Mutating a helical minibinder against a Fagaceae cystatin

The target was a cystatin domain-containing protein from Fagaceae: MKALNCFYLLSLLTLSLYATAMGGTGVFLDKGGWQPIRDVKDPFIQTLGWISVTQHNKRTGPPLSFVEVFKADIRKDKGTYYRVDLTAKDRLVSKKYQAIILELEEGLDLMSFTPLGR

The starting binder had 93 residues: SEEELAEKAEYVLEAAEELAEFAEEKDMEDDETRIAIALIVKIAINFIFMSEEERRRAVRHAKIVLEFYFEDQGLPDSEVLERILELLDEALQ

In silico complex, binder last:
């Protein structure tokens, strides 16, 4: 167990600390910078999906009905970004979307809302 | 101290109770209401184990969700919302 294992362990520790709100900016950003959120069913994460659909509906028609978030990632850069994969119904058909949300001090900003090919 | 944090966590729990009582009185038993209440309760349960930065972020998240929730319900200037937000702020003092 030598220097290479220490670097692996340090990398894992920085990844864990990132999930607890300490930002390891350089390490995560070099590879796209997204880290998975394990508890996708967390009420805040589900609310991010709901807010994303609601804000999308205000700008477009026809309105979508939010169903659930099934995958989520977080990125800390010059702010906290969430990337959520969600299911929403377009009339009677369930479709999948990806939203990117920027967390602000007093709110959220929907950066993008795009179909995931369904 | 942990004792002081436990007292502060009681403010968060009171905020959840106020929201739940309001929702029951208004017959607001949809999924969005349950999610909003669950968020605040989760913060209360974990409060003493959080760092100061984690507590501030959790309260900020709760306030964002609550403001969106009340606006979506057509009640953006509710006195109940103002009281709940004040309770959350008390938890951070």

The site centred on a target helix carrying P43, F44, T47, W50 and I51, flanked by acidic D39 and D42 and by the stretch from E103 to L108. The binder met it with its second and third helices. All structures and binding effects described here came from computation rather than measurement. Each variant was compared with its parent, the best design at that point, and mutations always refer to the binder.

K42Q removed a helix 2 lysine that formed salt bridges with target D39 and D42. Predicted binding was greatly reduced. The binder shifted, and the glutamine only grazed target L15 to Y18 and P43, probably because a neutral amide could not replace the charge pairing.

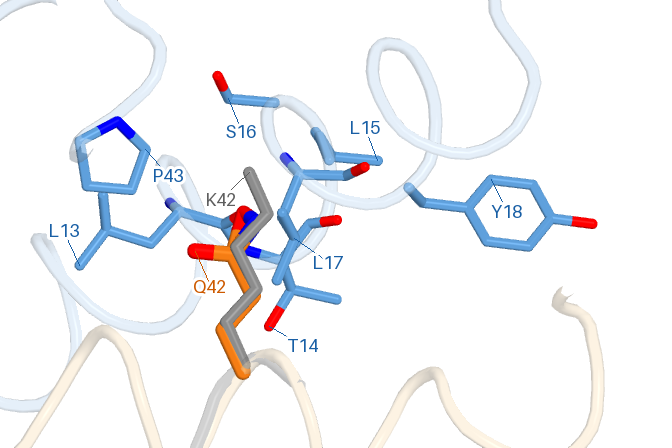
K42Q near target L13 to Y18 and P43, with the old side chain gray, the new one orange and target residues blue. Throughout, dashed lines are the polar contacts of just the one model drawn; some don't hold up in repeat predictions, and the text doesn't count them.

E32N changed a helix 2 glutamate that lay against target W50. Predicted binding was essentially unchanged, and the parent stayed. Asparagine still reached W50 in a shifted pose, suggesting that this contact did not need a charge.

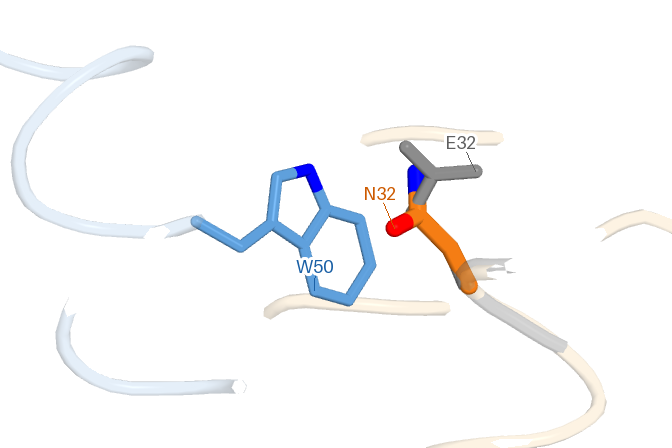
E32N beside target W50.

V65L enlarged a helix 3 valine nestled against target F44 and T47. The modelled interaction got much weaker. Leucine kept T47 but lost F44 as the binder moved, so the space probably suited a compact, beta-branched side chain better.

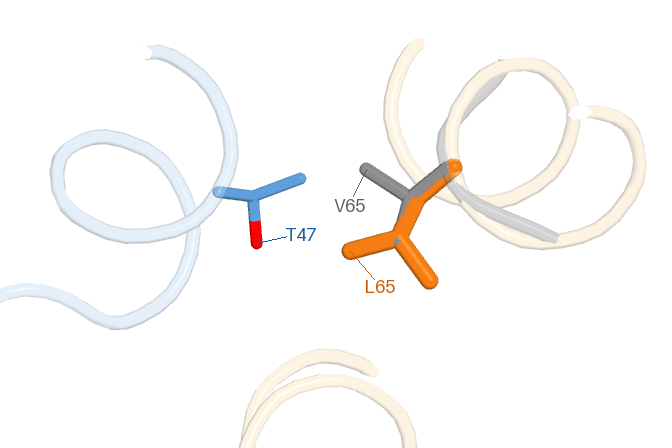
V65L beside target T47.

E29S, E32P and R57E came together. Binder E29, in a loop, had no consistent partner, E32 touched target W50, and R57 in helix 3 sat near the similarly charged target K76. The variant came out ahead in the prediction and became the parent. S29 remained free, P32 kept W50, and E57 had its own like-charged neighbour, target E103. In the new pose, binder R60 gained hydrogen bonds to the backbone of target L104 and E105, and binder I64 reached target E106. Those additions may explain the gain, but no single mutation could be credited.

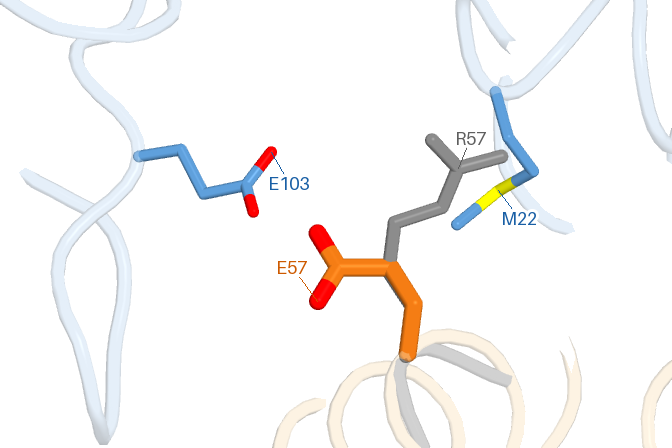
R57E with target M22 and E103.

I64D put an acid in helix 3 where isoleucine had rested on target E106, G107 and L108. Predicted binding was far weaker. Aspartate kept L108 but sat near target E103, the pose changed, and binder R60 lost both backbone hydrogen bonds. Charge repulsion and lost nonpolar surface were the likely causes.

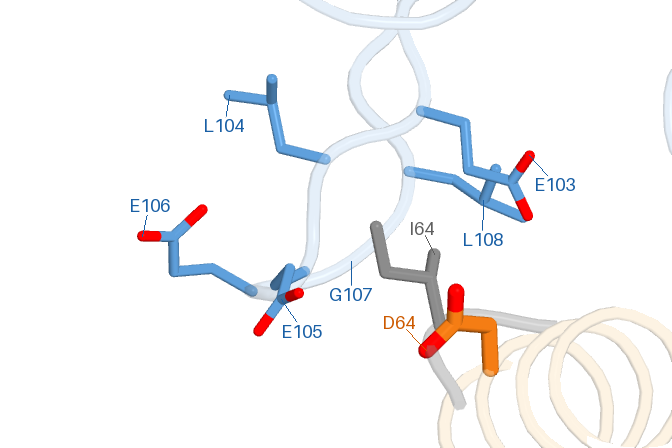
I64D with target E103 to L108.

R60L replaced the helix 3 arginine that lay along target E103 and E105, paired with the charge of E103 and bonded to the L104 and E105 backbone. This was predicted to diminish binding sharply. Leucine hardly reached either glutamate, and the binder shifted, presumably because a hydrocarbon side chain offered neither charge nor hydrogen bond donors.

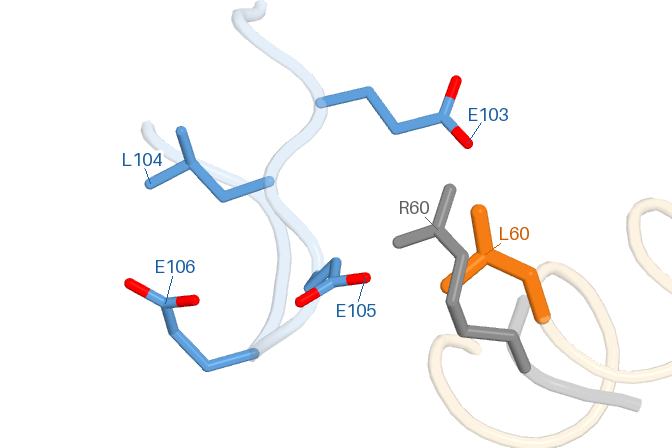
R60L with target E103 to E106.

I45Y, M50V and E54M were combined next. Binder I45 in helix 2 brushed target S11, while M50 in a loop and E54 in helix 3 had no lasting contact. Predicted binding was reduced. The tyrosine and binder V41 both met target Y8, binder A20 and R34 reached target L4 and F7 respectively, and the other two mutated residues stayed free. These added contacts did not explain the loss.

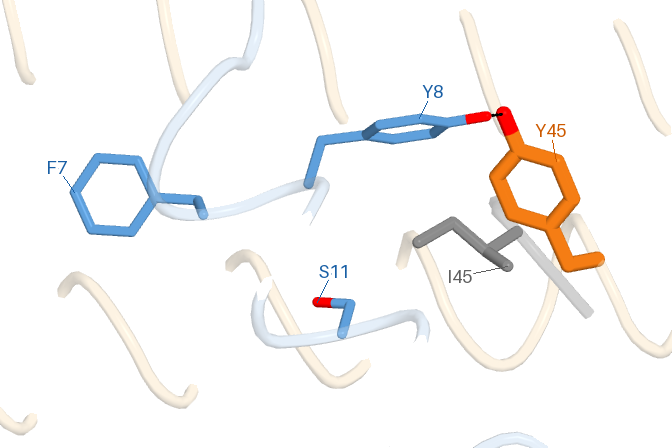
I45Y with target F7, Y8 and S11.

E67K reversed a charge on helix 3 at a position with no regular target partner. Predicted binding improved, and the mutation was carried forward. The pose moved, though lysine found no steady partner either. Making an acidic binder less negative near an acidic target loop may have helped, but no direct contact accounted for it.

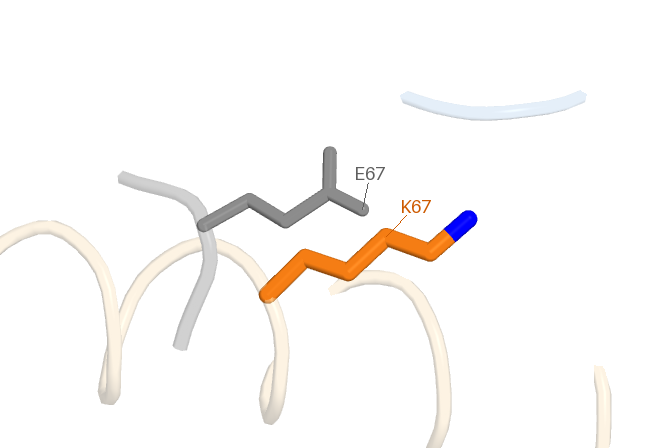
E67K, with no target residue close enough to draw.

D72E lengthened a helix 3 acid that touched target W50. The modelled interaction stayed about as strong, so aspartate was retained. Glutamate kept W50 and added target T54 and a salt bridge to target K58, while binder I35 lost target T47. The changes may have offset each other, and exposed salt bridges often contribute little.

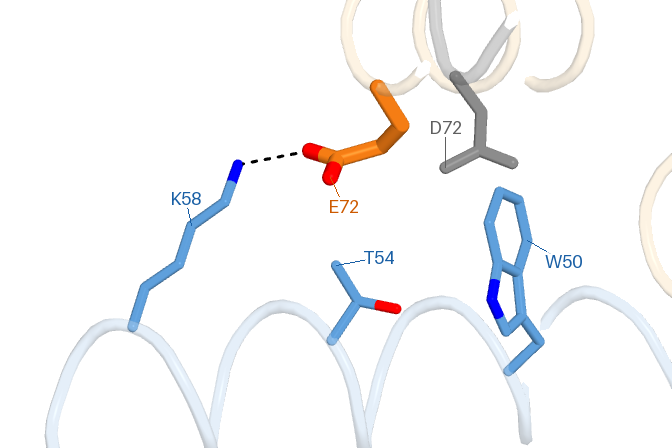
D72E with target W50, T54 and K58.

F68N removed a helix 3 ring that covered target I51, Q55 and L108. The variant came out behind in the prediction. Asparagine held only I51, and the repositioned binder lost packing between its A38 and target P43 and between its H61 and target E103. A small polar group probably covered this largely nonpolar patch poorly.

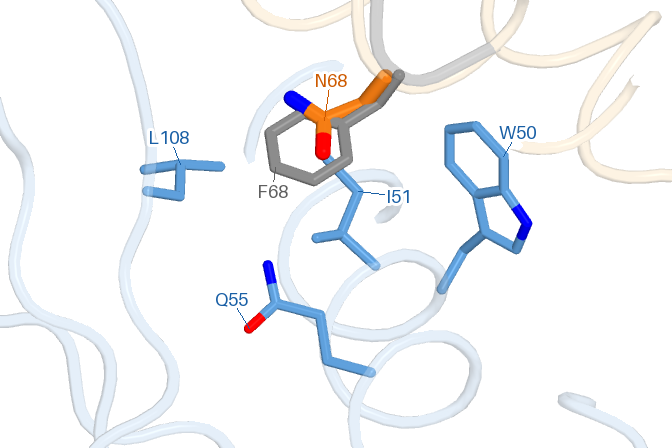
F68N with target W50, I51, Q55 and L108.

A20T, A38M and I64Y altered one residue in each helix. Binder A20 had skimmed target N5 and L9, A38 touched target P43, and I64 lay on target E106 to L108. Predicted binding was weaker. Threonine had no stable contact and methionine kept P43. Tyrosine traded target E106 for E103 and bonded to the target L104 backbone, while binder R60 lost its bond there and binder I35 lost target Q46 and T47. The bulkier residues may have displaced their neighbours, though their effects could not be separated.

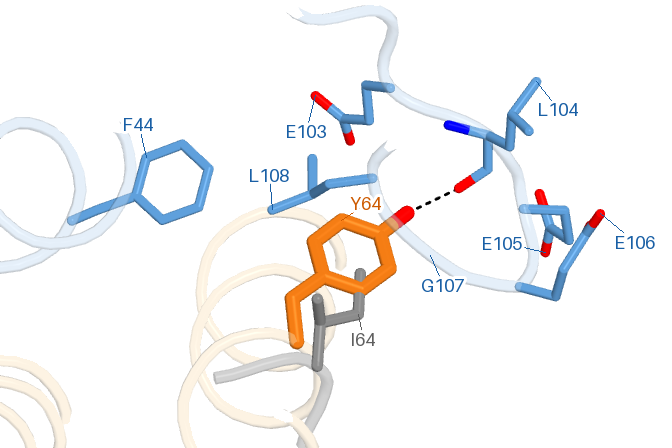
I64Y with target F44 and E103 to L108.

R60Y exchanged the arginine that held target E103 and the L104 and E105 backbone for an aromatic residue. The modelled interaction became far weaker. In an altered pose, tyrosine leaned on both glutamates and bonded to L104, but the salt bridge and the E105 bond were gone. Together with R60L, this suggested that the loop favored a positive charge with several hydrogen bond donors.

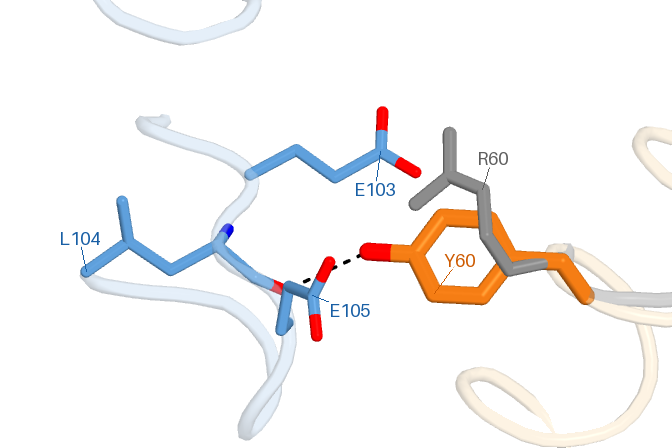
R60Y with target E103, L104 and E105.

I45T shrank a helix 2 residue that by then touched target L13. Predicted binding held roughly level, and the parent was kept. The binder shifted and threonine made no persistent contact, so the L13 contact was probably dispensable.

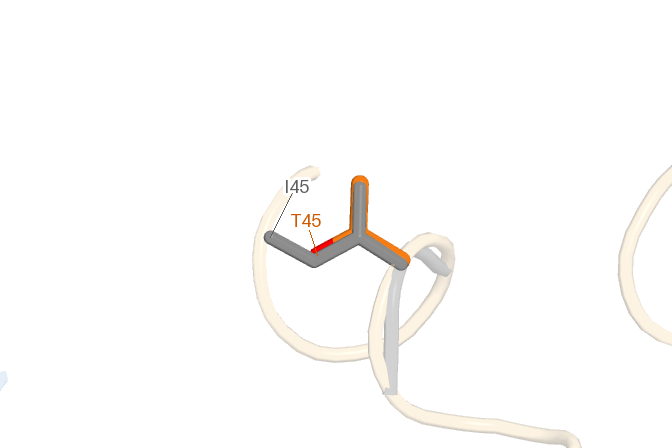
I45T, with no target residue near enough to show.

E17D and E24I in helix 1 accompanied K42E. Binder E17 had grazed target L9, E24 rested on target L4, and K42 paired with target D42. The combination was predicted to diminish binding. Neither new helix 1 residue engaged the target, and E42 touched target P43 while facing the like charge of D42. A lost salt bridge would fit both this and K42Q, although the contacts did not explain why this drop, with a different parent and two other mutations, was milder.

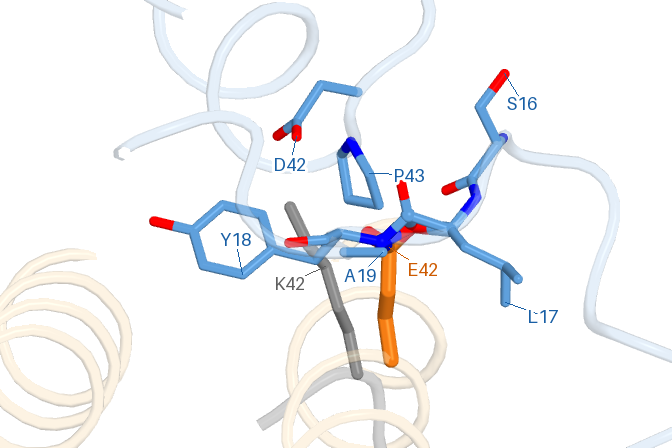
K42E with target S16 to A19, D42 and P43.

A16P placed proline in helix 1, where alanine made only glancing contact with target L9. The variant fell far behind in the prediction, and the binder could not be placed reliably on the target. Proline lacks the backbone NH needed within a helix, so it may have disrupted the binder's fold. Binder P32, by contrast, sat near the start of a helix, where proline is more easily accommodated.

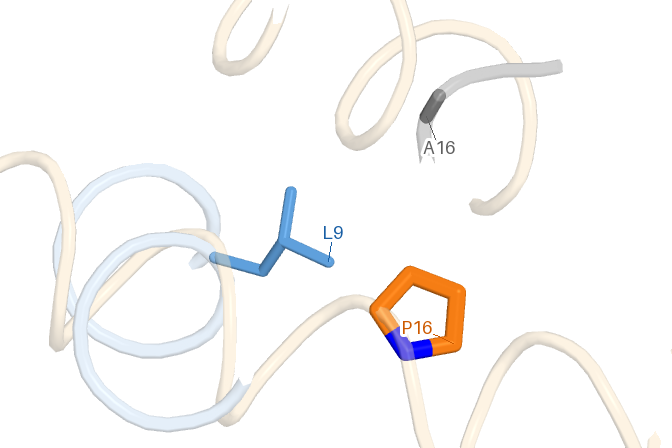
A16P overlaid on the parent's pose, with target L9.

D31L replaced an aspartate early in helix 2 that had no settled contact. It was predicted to boost binding and joined the parent. Leucine reached target F66, on a strand, and probably extended the hydrophobic interface.

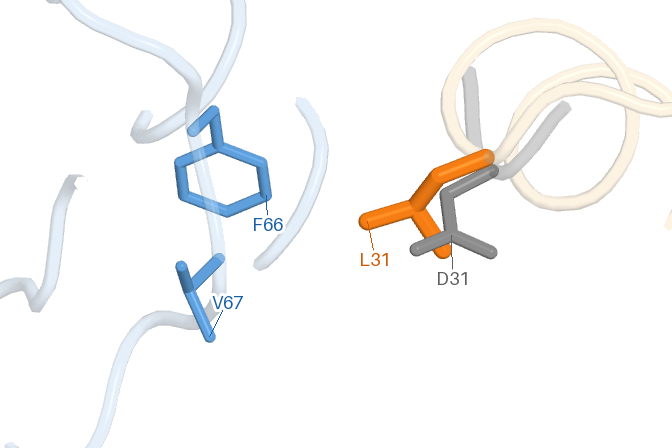
D31L with target F66 and V67.

I35L moved the branch point of a helix 2 side chain that touched target P43, Q46 and T47. Predicted binding was stronger, making this the new parent. Leucine kept only Q46, while binder R60 gained packing against target E103. A better overall fit was plausible, but the local contacts alone did not explain the gain.

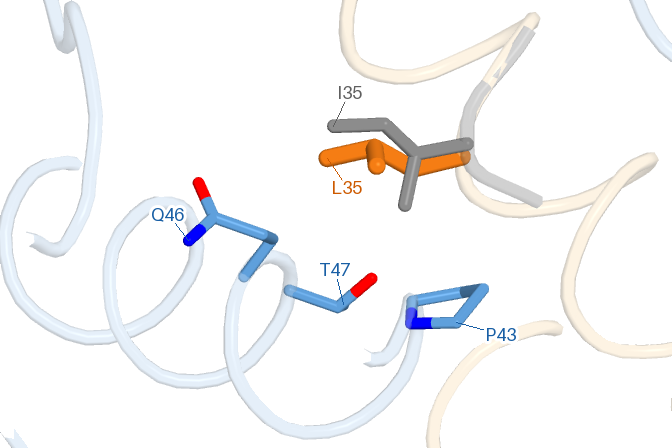
I35L with target P43, Q46 and T47.

R34L removed a helix 2 arginine with no consistent target partner. Predicted binding was about the same, and the mutation was not kept. The pose shifted and leucine just brushed target L12, probably burying too little surface to matter.

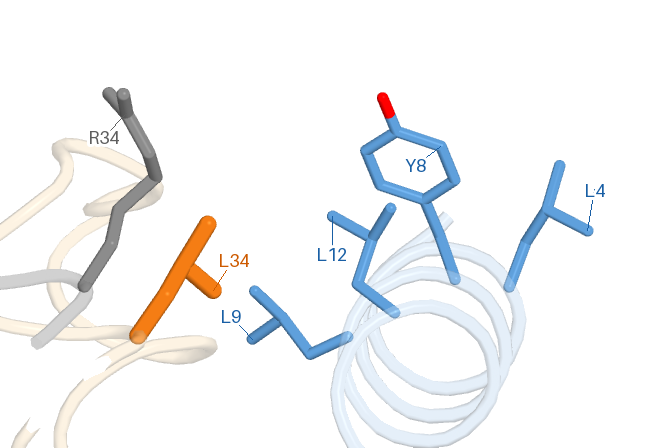
R34L with target L4, Y8, L9 and L12.

The best design carried E29S, D31L, E32P, I35L, R57E and E67K, with a confidently modelled interface and much stronger predicted binding than the start: SEEELAEKAEYVLEAAEELAEFAEEKDMSDLPTRLAIALIVKIAINFIFMSEEERREAVRHAKIVLKFYFEDQGLPDSEVLERILELLDEALQ

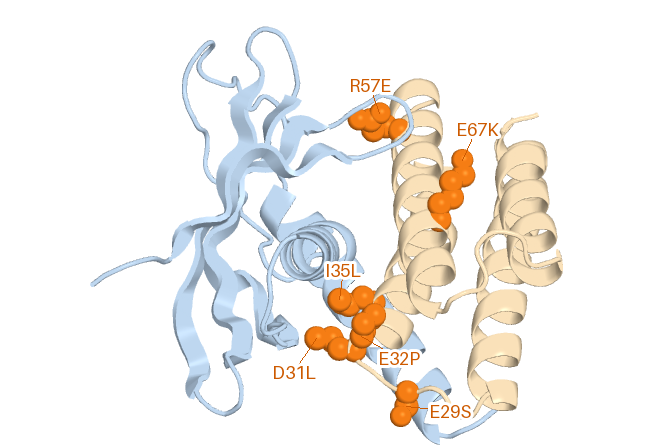
The final complex, with the target pale blue, the binder pale orange and side chains that differ from the start as orange spheres.

Overall, the predictions favored a closely fitted nonpolar face with positive charges on its flanks. On the binder, that meant arginine at 60 for target E103 and the adjoining backbone, and lysine at 42 for target D42. The nonpolar face did best with compact V65 against target F44 and T47, aliphatic I64 against target E106 to L108, and aromatic F68 over target I51 and L108. Leucines at 31 and 35, meeting target F66 and Q46, and lysine at 67 each improved predicted binding, while binder positions 32, 34, 45 and 72 tolerated some change. The predictions argued against removing either flanking positive charge, putting an acid at 64, enlarging 65, making 68 small and polar, or placing proline within helix 1.